Q: The target is a HEAT repeat domain-containing protein from Mesorhizobium sp.

Target sequence: MRRHLLRFLDAGRTPSYQSRRSTLRVDAPPIPMTPQDMMSKLLEPGYEGDSELTFALQSEFHKGFPLENLRPLLMSGNLHTQAAAAFLVAEISPRLSFNMNCVVAEIADLLDSKIARIRFDAIEALLGCTTPADGAILGGVMLRLDDEHAGVRWRVTQFIALRNAGSYGSRWKMPPRCARNRRSRSF

Starting minibinder: MSKEKKEQEELKEFLEFELKRALRRLAKGKNPPEAIEELKEVLEEMKKHGIQPSEEIIEMMRVILQ

The predicted pose of the binder on its target:
């Protein structure tokens, strides 16, 4: 059951393009590459997107690969590389790395991307790595209330709602816990 | 197409992508409380807009949630 389920979930999905089913893969985890090799592949001038490579690199960040390595991906002139970077910053749990302050400026620059999915992912990531003191970045997010893409506008409304509710332990910050039981998670 | 239909299709595309993202997290056992909240949020948004999940998404939810 679980093997069948995992195969079902991974089949035919690439993060950048068509959502229709492609050839099923049995062997999702074995890219026998170092995280540095993965970075080199993503940064190749002809990179055209590879969801399995992106998921493998996500796993390496989970294992402790330094978050600063997101910077060259976020700054890439290749939109496929930038889309992978945007996906990664949106996927990285605040609990895993406490914040992405080392790359918050590069994430904020993606708010002006011509690719709606990249703008969407940047807004999601910025909820987890900004505070009310980040006025200029927050202003950039608020400008997306008038975004041309309905999905991006929706993401901004959720950004606002989560901030107003004070849900700092929501799905991409910290788990909800009662305040008196909260351990110091100072980072 | 009409402006309203275009906007619903744009929203559906991104919301379904977010559903798959949350379902993938649940299936792998990573951050279950966050993934459940994301799933609920996205499903409520689809309901507000009269957007029906695709058959693929419904089957994924059936398999993963019970």
């Amino acid at each position: 059951m679980r093997r069948h389920l995992l195969r079902f979930l991974d089949a035919g999905r690439t993060p950048s393009y068509q959502s229709r089913r492609s050839t099923l893969r049995v062997d999702a985890p074995p890219i026998p590459m170092t995280p540095q090799d993965m970075m080199s592949k993503l940064l190749e001038p002809g990179y055209e997107g590879d969801s399995e490579l992106t998921f493998a690199l996500q796993s390496e960040f989970h294992k402790g690969f330094p978050l600063e390595n997101l910077r060259p991906l976020l700054m890439s002139g290749n939109l496929h590389t930038q889309a992978a970077a945007a996906f990664l910053v949106a996927e990285i749990s605040p609990r895993l790395s406490f914040n992405m302050n080392c790359v918050v400026a590069e994430i904020a620059d993606l708010l002006d991307s011509k690719i709606a999915r990249i703008r969407f992912d940047a807004i999601e990531a910025l909820l987890g790595c900004t505070t009310p003191a980040d006025g200029a970045i927050l202003g950039g997010v608020m400008l997306r209330l008038d975004d041309e893409h309905a999905g991006v506008r929706w993401r901004v409304t959720q950004f606002i709602a989560l901030r107003n509710a004070g849900s700092y332990g929501s799905r991409w910050k910290m788990p909800p816990r009662c305040a008196r039981n909260r351990r110091s998670r100072s980072f | 197409m009409s402006k309203e239909k275009k906007e619903q299709e744009e929203l559906k595309e991104f919301l379904e992508f977010e559903l798959k993202r949350a379902l993938r997290r649940l299936a792998k056992g990573k951050n279950p409380p966050e993934a459940i909240e994301e799933l609920k949020e996205v499903l409520e948004e689809m309901k507000k807009h009269g957007i029906q999940p695709s058959e693929e998404i419904i089957e994924m939810m059936r398999v993963i949630l019970q």

All structures here are computed, so every effect on binding is a prediction rather than a measurement.

What happens when the binder takes F14K and E45D?

A: Predicted affinity falls sharply. In the starting design, our baseline, F14 nestles among target A116, R117, F120, H149 and G151, while E45 hydrogen-bonds to target W154. The mutant has no reliable pose. Burying a charge in place of the ring could be costly, but either change may contribute.

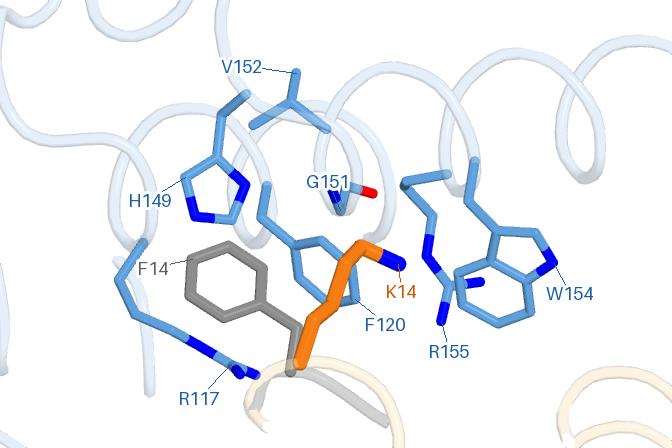
F14K overlaid on the baseline pose near target R117, F120 and H149, with the old side chain gray, the new one orange and target residues blue. These views use one predicted model apiece and draw its polar contacts as dashes; the text follows the consensus of the predictions, so the two can differ.

Q: What about E10Q with L11R?

A: The pair is predicted to weaken binding. Q10 keeps the glutamate's contact with target H149 and its hydrogen bond to the A150 backbone. L11 lay against target W154, whereas R11 meets A150 and nears the like-charged R153. Binder E45 also loses its bond to W154. This suggests arginine is the problem, though it isn't tested alone.

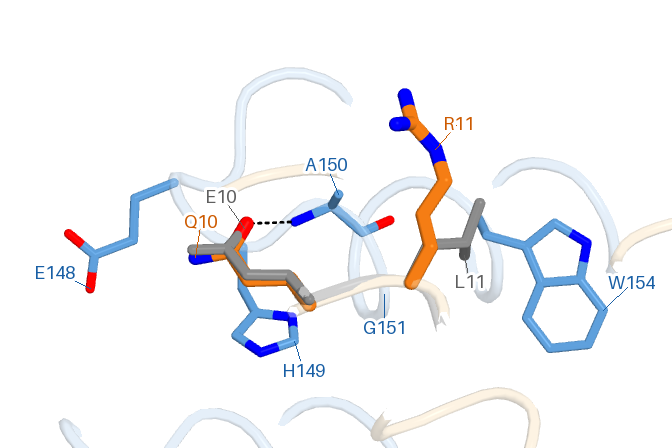
E10Q and L11R beside target H149, A150 and W154.

Q: And E34K with I64V?

A: Predicted binding is essentially unchanged. Position 34, in the binder's second helix, goes from grazing target S170 to grazing R171. In the third helix, the smaller valine keeps target L5 but loses L9. Both positions seem peripheral.

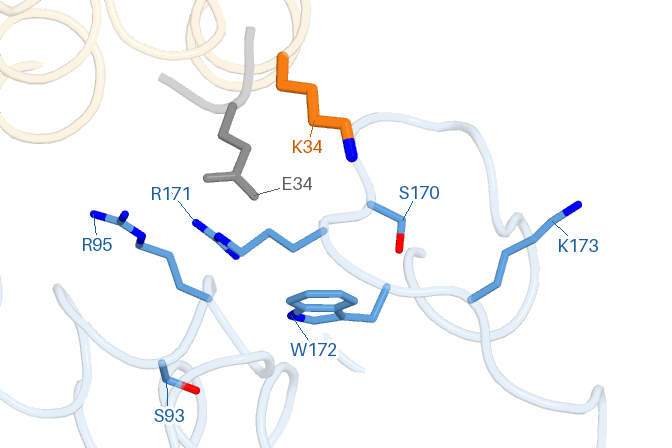
E34K near target S170, R171 and W172.

Q: What does E38D do?

A: It leaves predicted affinity about level. The shorter acid gives up a salt bridge with target R171, but also escapes the like-charged E124, so the effects may cancel.

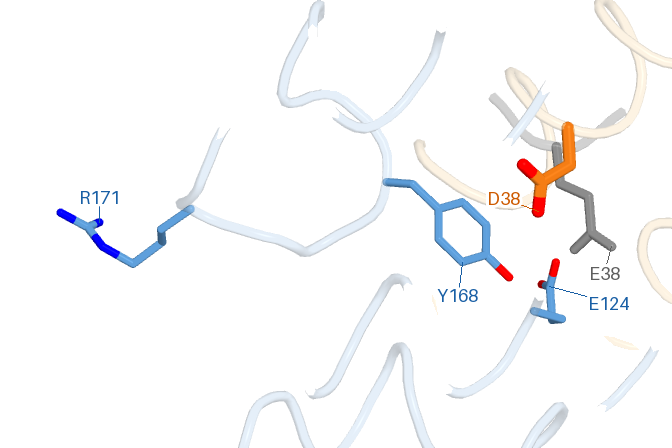
E38D with target E124 and R171.

Q: How does E45R fare?

A: It underperforms in silico. Arginine still rests against target W154, but the hydrogen bond disappears and the pose shifts. Glutamate can accept a bond from the indole NH and arginine cannot, a likely explanation.

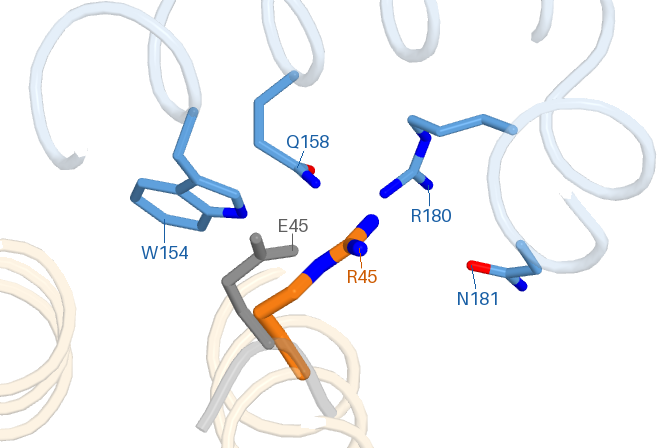
E45R beside target W154 and Q158.

Q: What comes of F14D plus R21T?

A: They are predicted to destabilize the complex severely. The mutant replaces both the ring that sat against target F120 and the arginine that paired with target E91 and D121. No dependable pose emerges, and the two effects can't be separated.

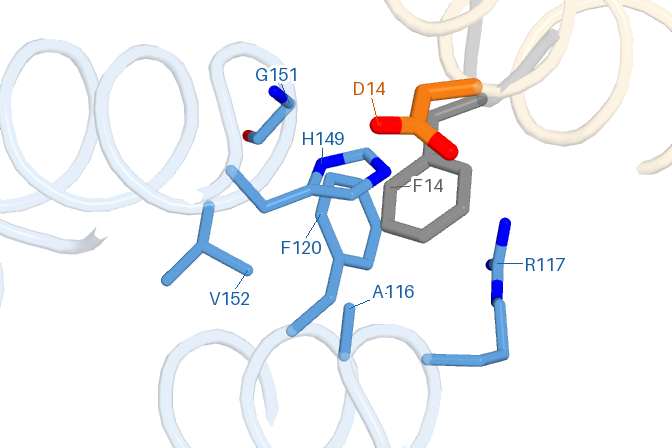
F14D overlaid on the baseline pose near target R117, F120 and H149.

Q: And E10T?

A: Predicted binding is reduced. Threonine still touches target H149, but the hydrogen bond to the A150 backbone is gone and the binder shifts. Its short, branched side chain may fit this edge poorly.

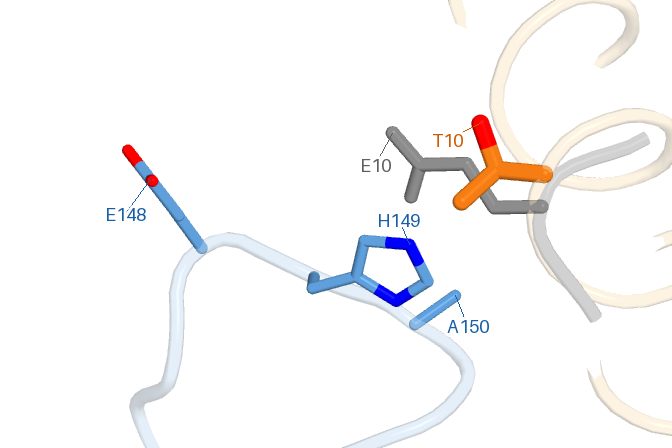
E10T next to target H149 and A150.

Q: What is the effect of F17Y?

A: It is predicted to strengthen binding, and becomes the baseline. F17, in the first helix, lay against target F87 and R117. Tyrosine contacts R117, F120 and D121, and hydrogen-bonds to D121. The added hydroxyl plausibly anchors the ring to that acid, even though binder A27, V63 and I64 lose touch with target L5.

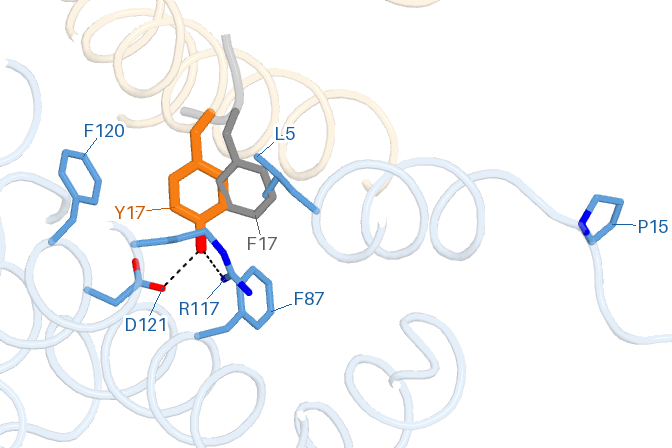
F17Y among target F87, R117, F120 and D121.

Q: What about E56Q?

A: Predicted affinity hardly moves. In this baseline, neither residue at this third-helix position makes lasting contact with the target, so the charge probably matters little.

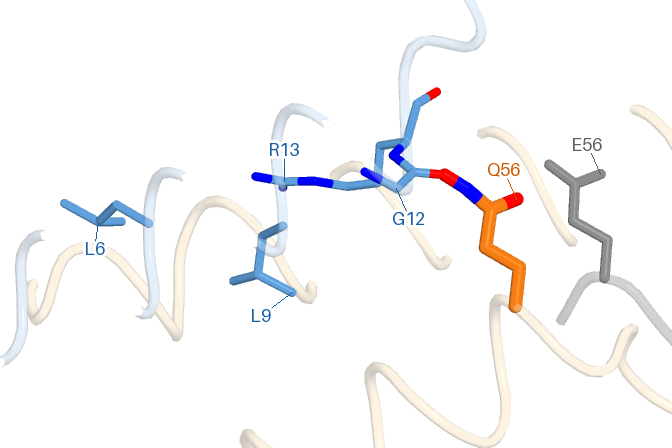
E56Q near target L9 and R13.

Q: And E10D together with E37G?

A: This mutant performs like the baseline in silico. D10 stays against target H149 and A150 but loses the backbone hydrogen bond, and the pose shifts. Position 37 has no stable contact before or after. The bond therefore looks dispensable here, and its loss may not fully explain the threonine result.

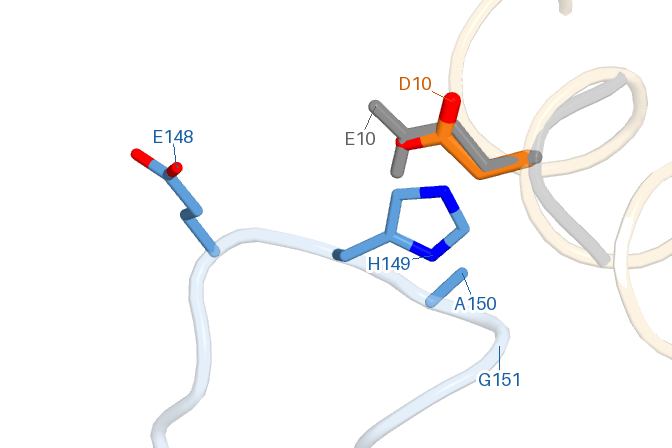
E10D beside target H149 and A150.

Q: How do F14W and N31E turn out?

A: Predicted binding is greatly reduced, with no trustworthy pose. Tryptophan may be too bulky for the pocket F14 fills between target F120 and H149. N31, in a binder loop, had no persistent target contact, but its change can't be ruled out.

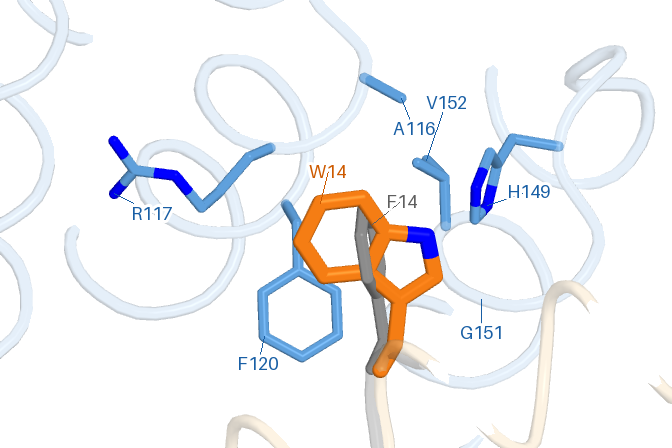
F14W overlaid on the baseline pose among target R117, F120 and H149.

Q: What follows from K20F with R24Q?

A: Predicted affinity rises, and both changes join Y17 in the baseline. K20 had no regular partner, whereas F20 lies against target F8. Q24 keeps the arginine's contact with target F55. As the pose shifts, binder M60 reaches target L5, and binder R21 trades its D121 salt bridge for a hydrogen bond to the A90 backbone. Covering a hydrophobic patch is a plausible benefit, but neither change is tested separately.

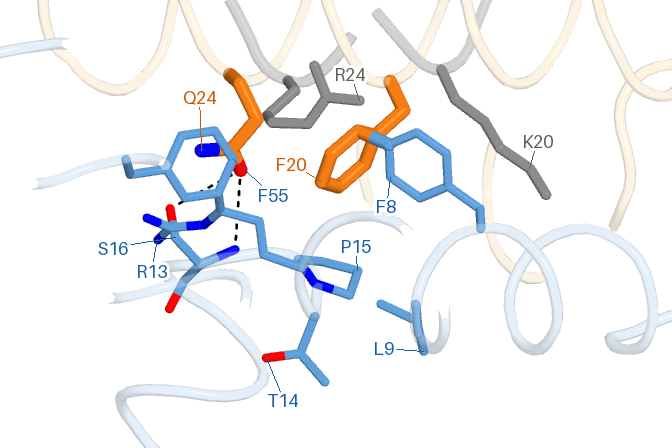
K20F and R24Q near target F8 and F55.

Q: What does F14L do?

A: Predicted binding stays about the same, so the baseline keeps F14. Leucine loses target A116 but holds R117, F120, H149 and G151, and binder R21 regains its salt bridge to D121. The pocket apparently doesn't require an aromatic ring.

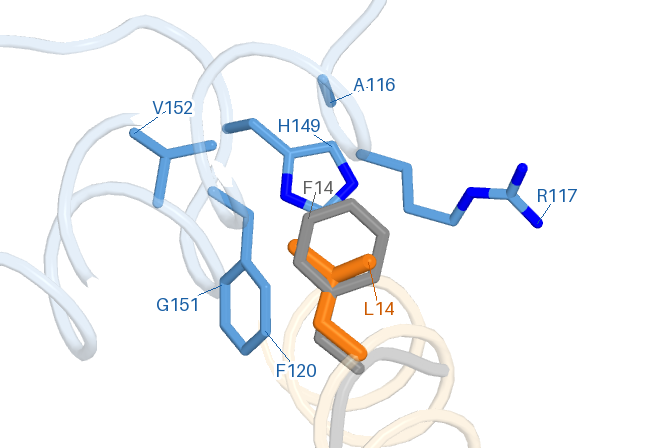
F14L among target R117, F120, H149 and G151.

Q: And F14L combined with V63A?

A: There is no appreciable change in predicted affinity. Leucine makes the same contacts as before, and neither valine nor alanine at binder position 63 engages the target consistently.

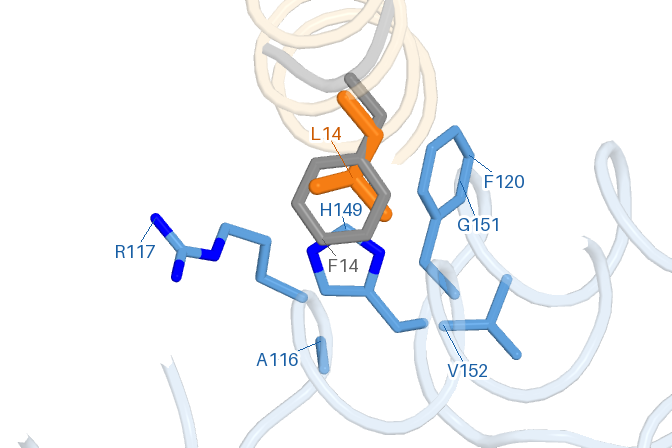
F14L, from the mutant with V63A, beside target R117, F120 and H149.

Q: What about F14I with R25A?

A: The mutant underperforms badly in silico. Isoleucine loses target A116 and R117 and touches W154 in a shifted pose. Alanine gives up R25's salt bridge to target E91 and its contact with R171. Isoleucine's branching near the backbone, the missing salt bridge, or both could be responsible.

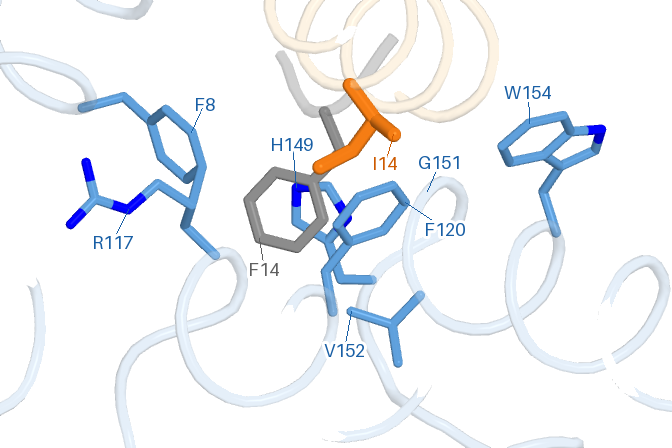
F14I near target F120, H149 and W154.

Q: Which design comes out best overall?

A: The one carrying F17Y, K20F and R24Q. Its predicted binding is greatly improved over the start, and its interface is modeled with confidence.

Final sequence: MSKEKKEQEELKEFLEYELFRALQRLAKGKNPPEAIEELKEVLEEMKKHGIQPSEEIIEMMRVILQ

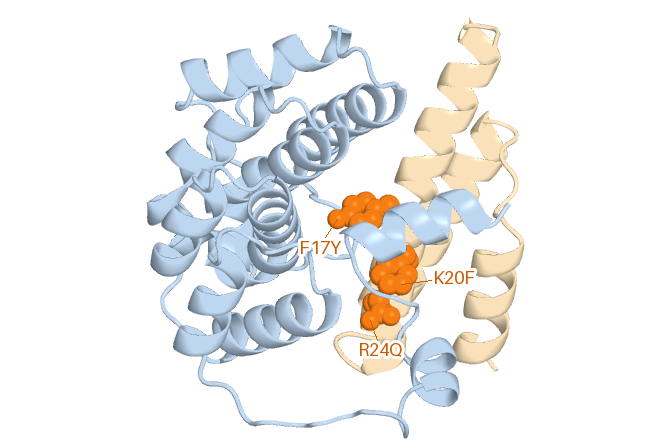
The final complex, with the target pale blue, the binder pale orange and side chains that differ from the start as orange spheres.

Q: What does this target want from a binder?

A: The predictions favor an interface carried by the binder's first helix. Position 14 suits phenylalanine or leucine against target F120 and H149, and position 17 suits a tyrosine bonding to target D121. Phenylalanine at 20, over target F8, is favored together with glutamine at 24, beside F55.

Around target W154, the models support keeping binder L11 and a hydrogen-bond acceptor such as E45. Binder R21 and R25 complement target E91, though neither is changed alone. Binder positions 34, 37, 38, 56, 63 and 64 tolerate the changes tried.

Avoid threonine at binder position 10 and arginine at 45. On the weaker evidence of paired changes, also avoid arginine at 11, and charged residues, tryptophan or isoleucine at 14.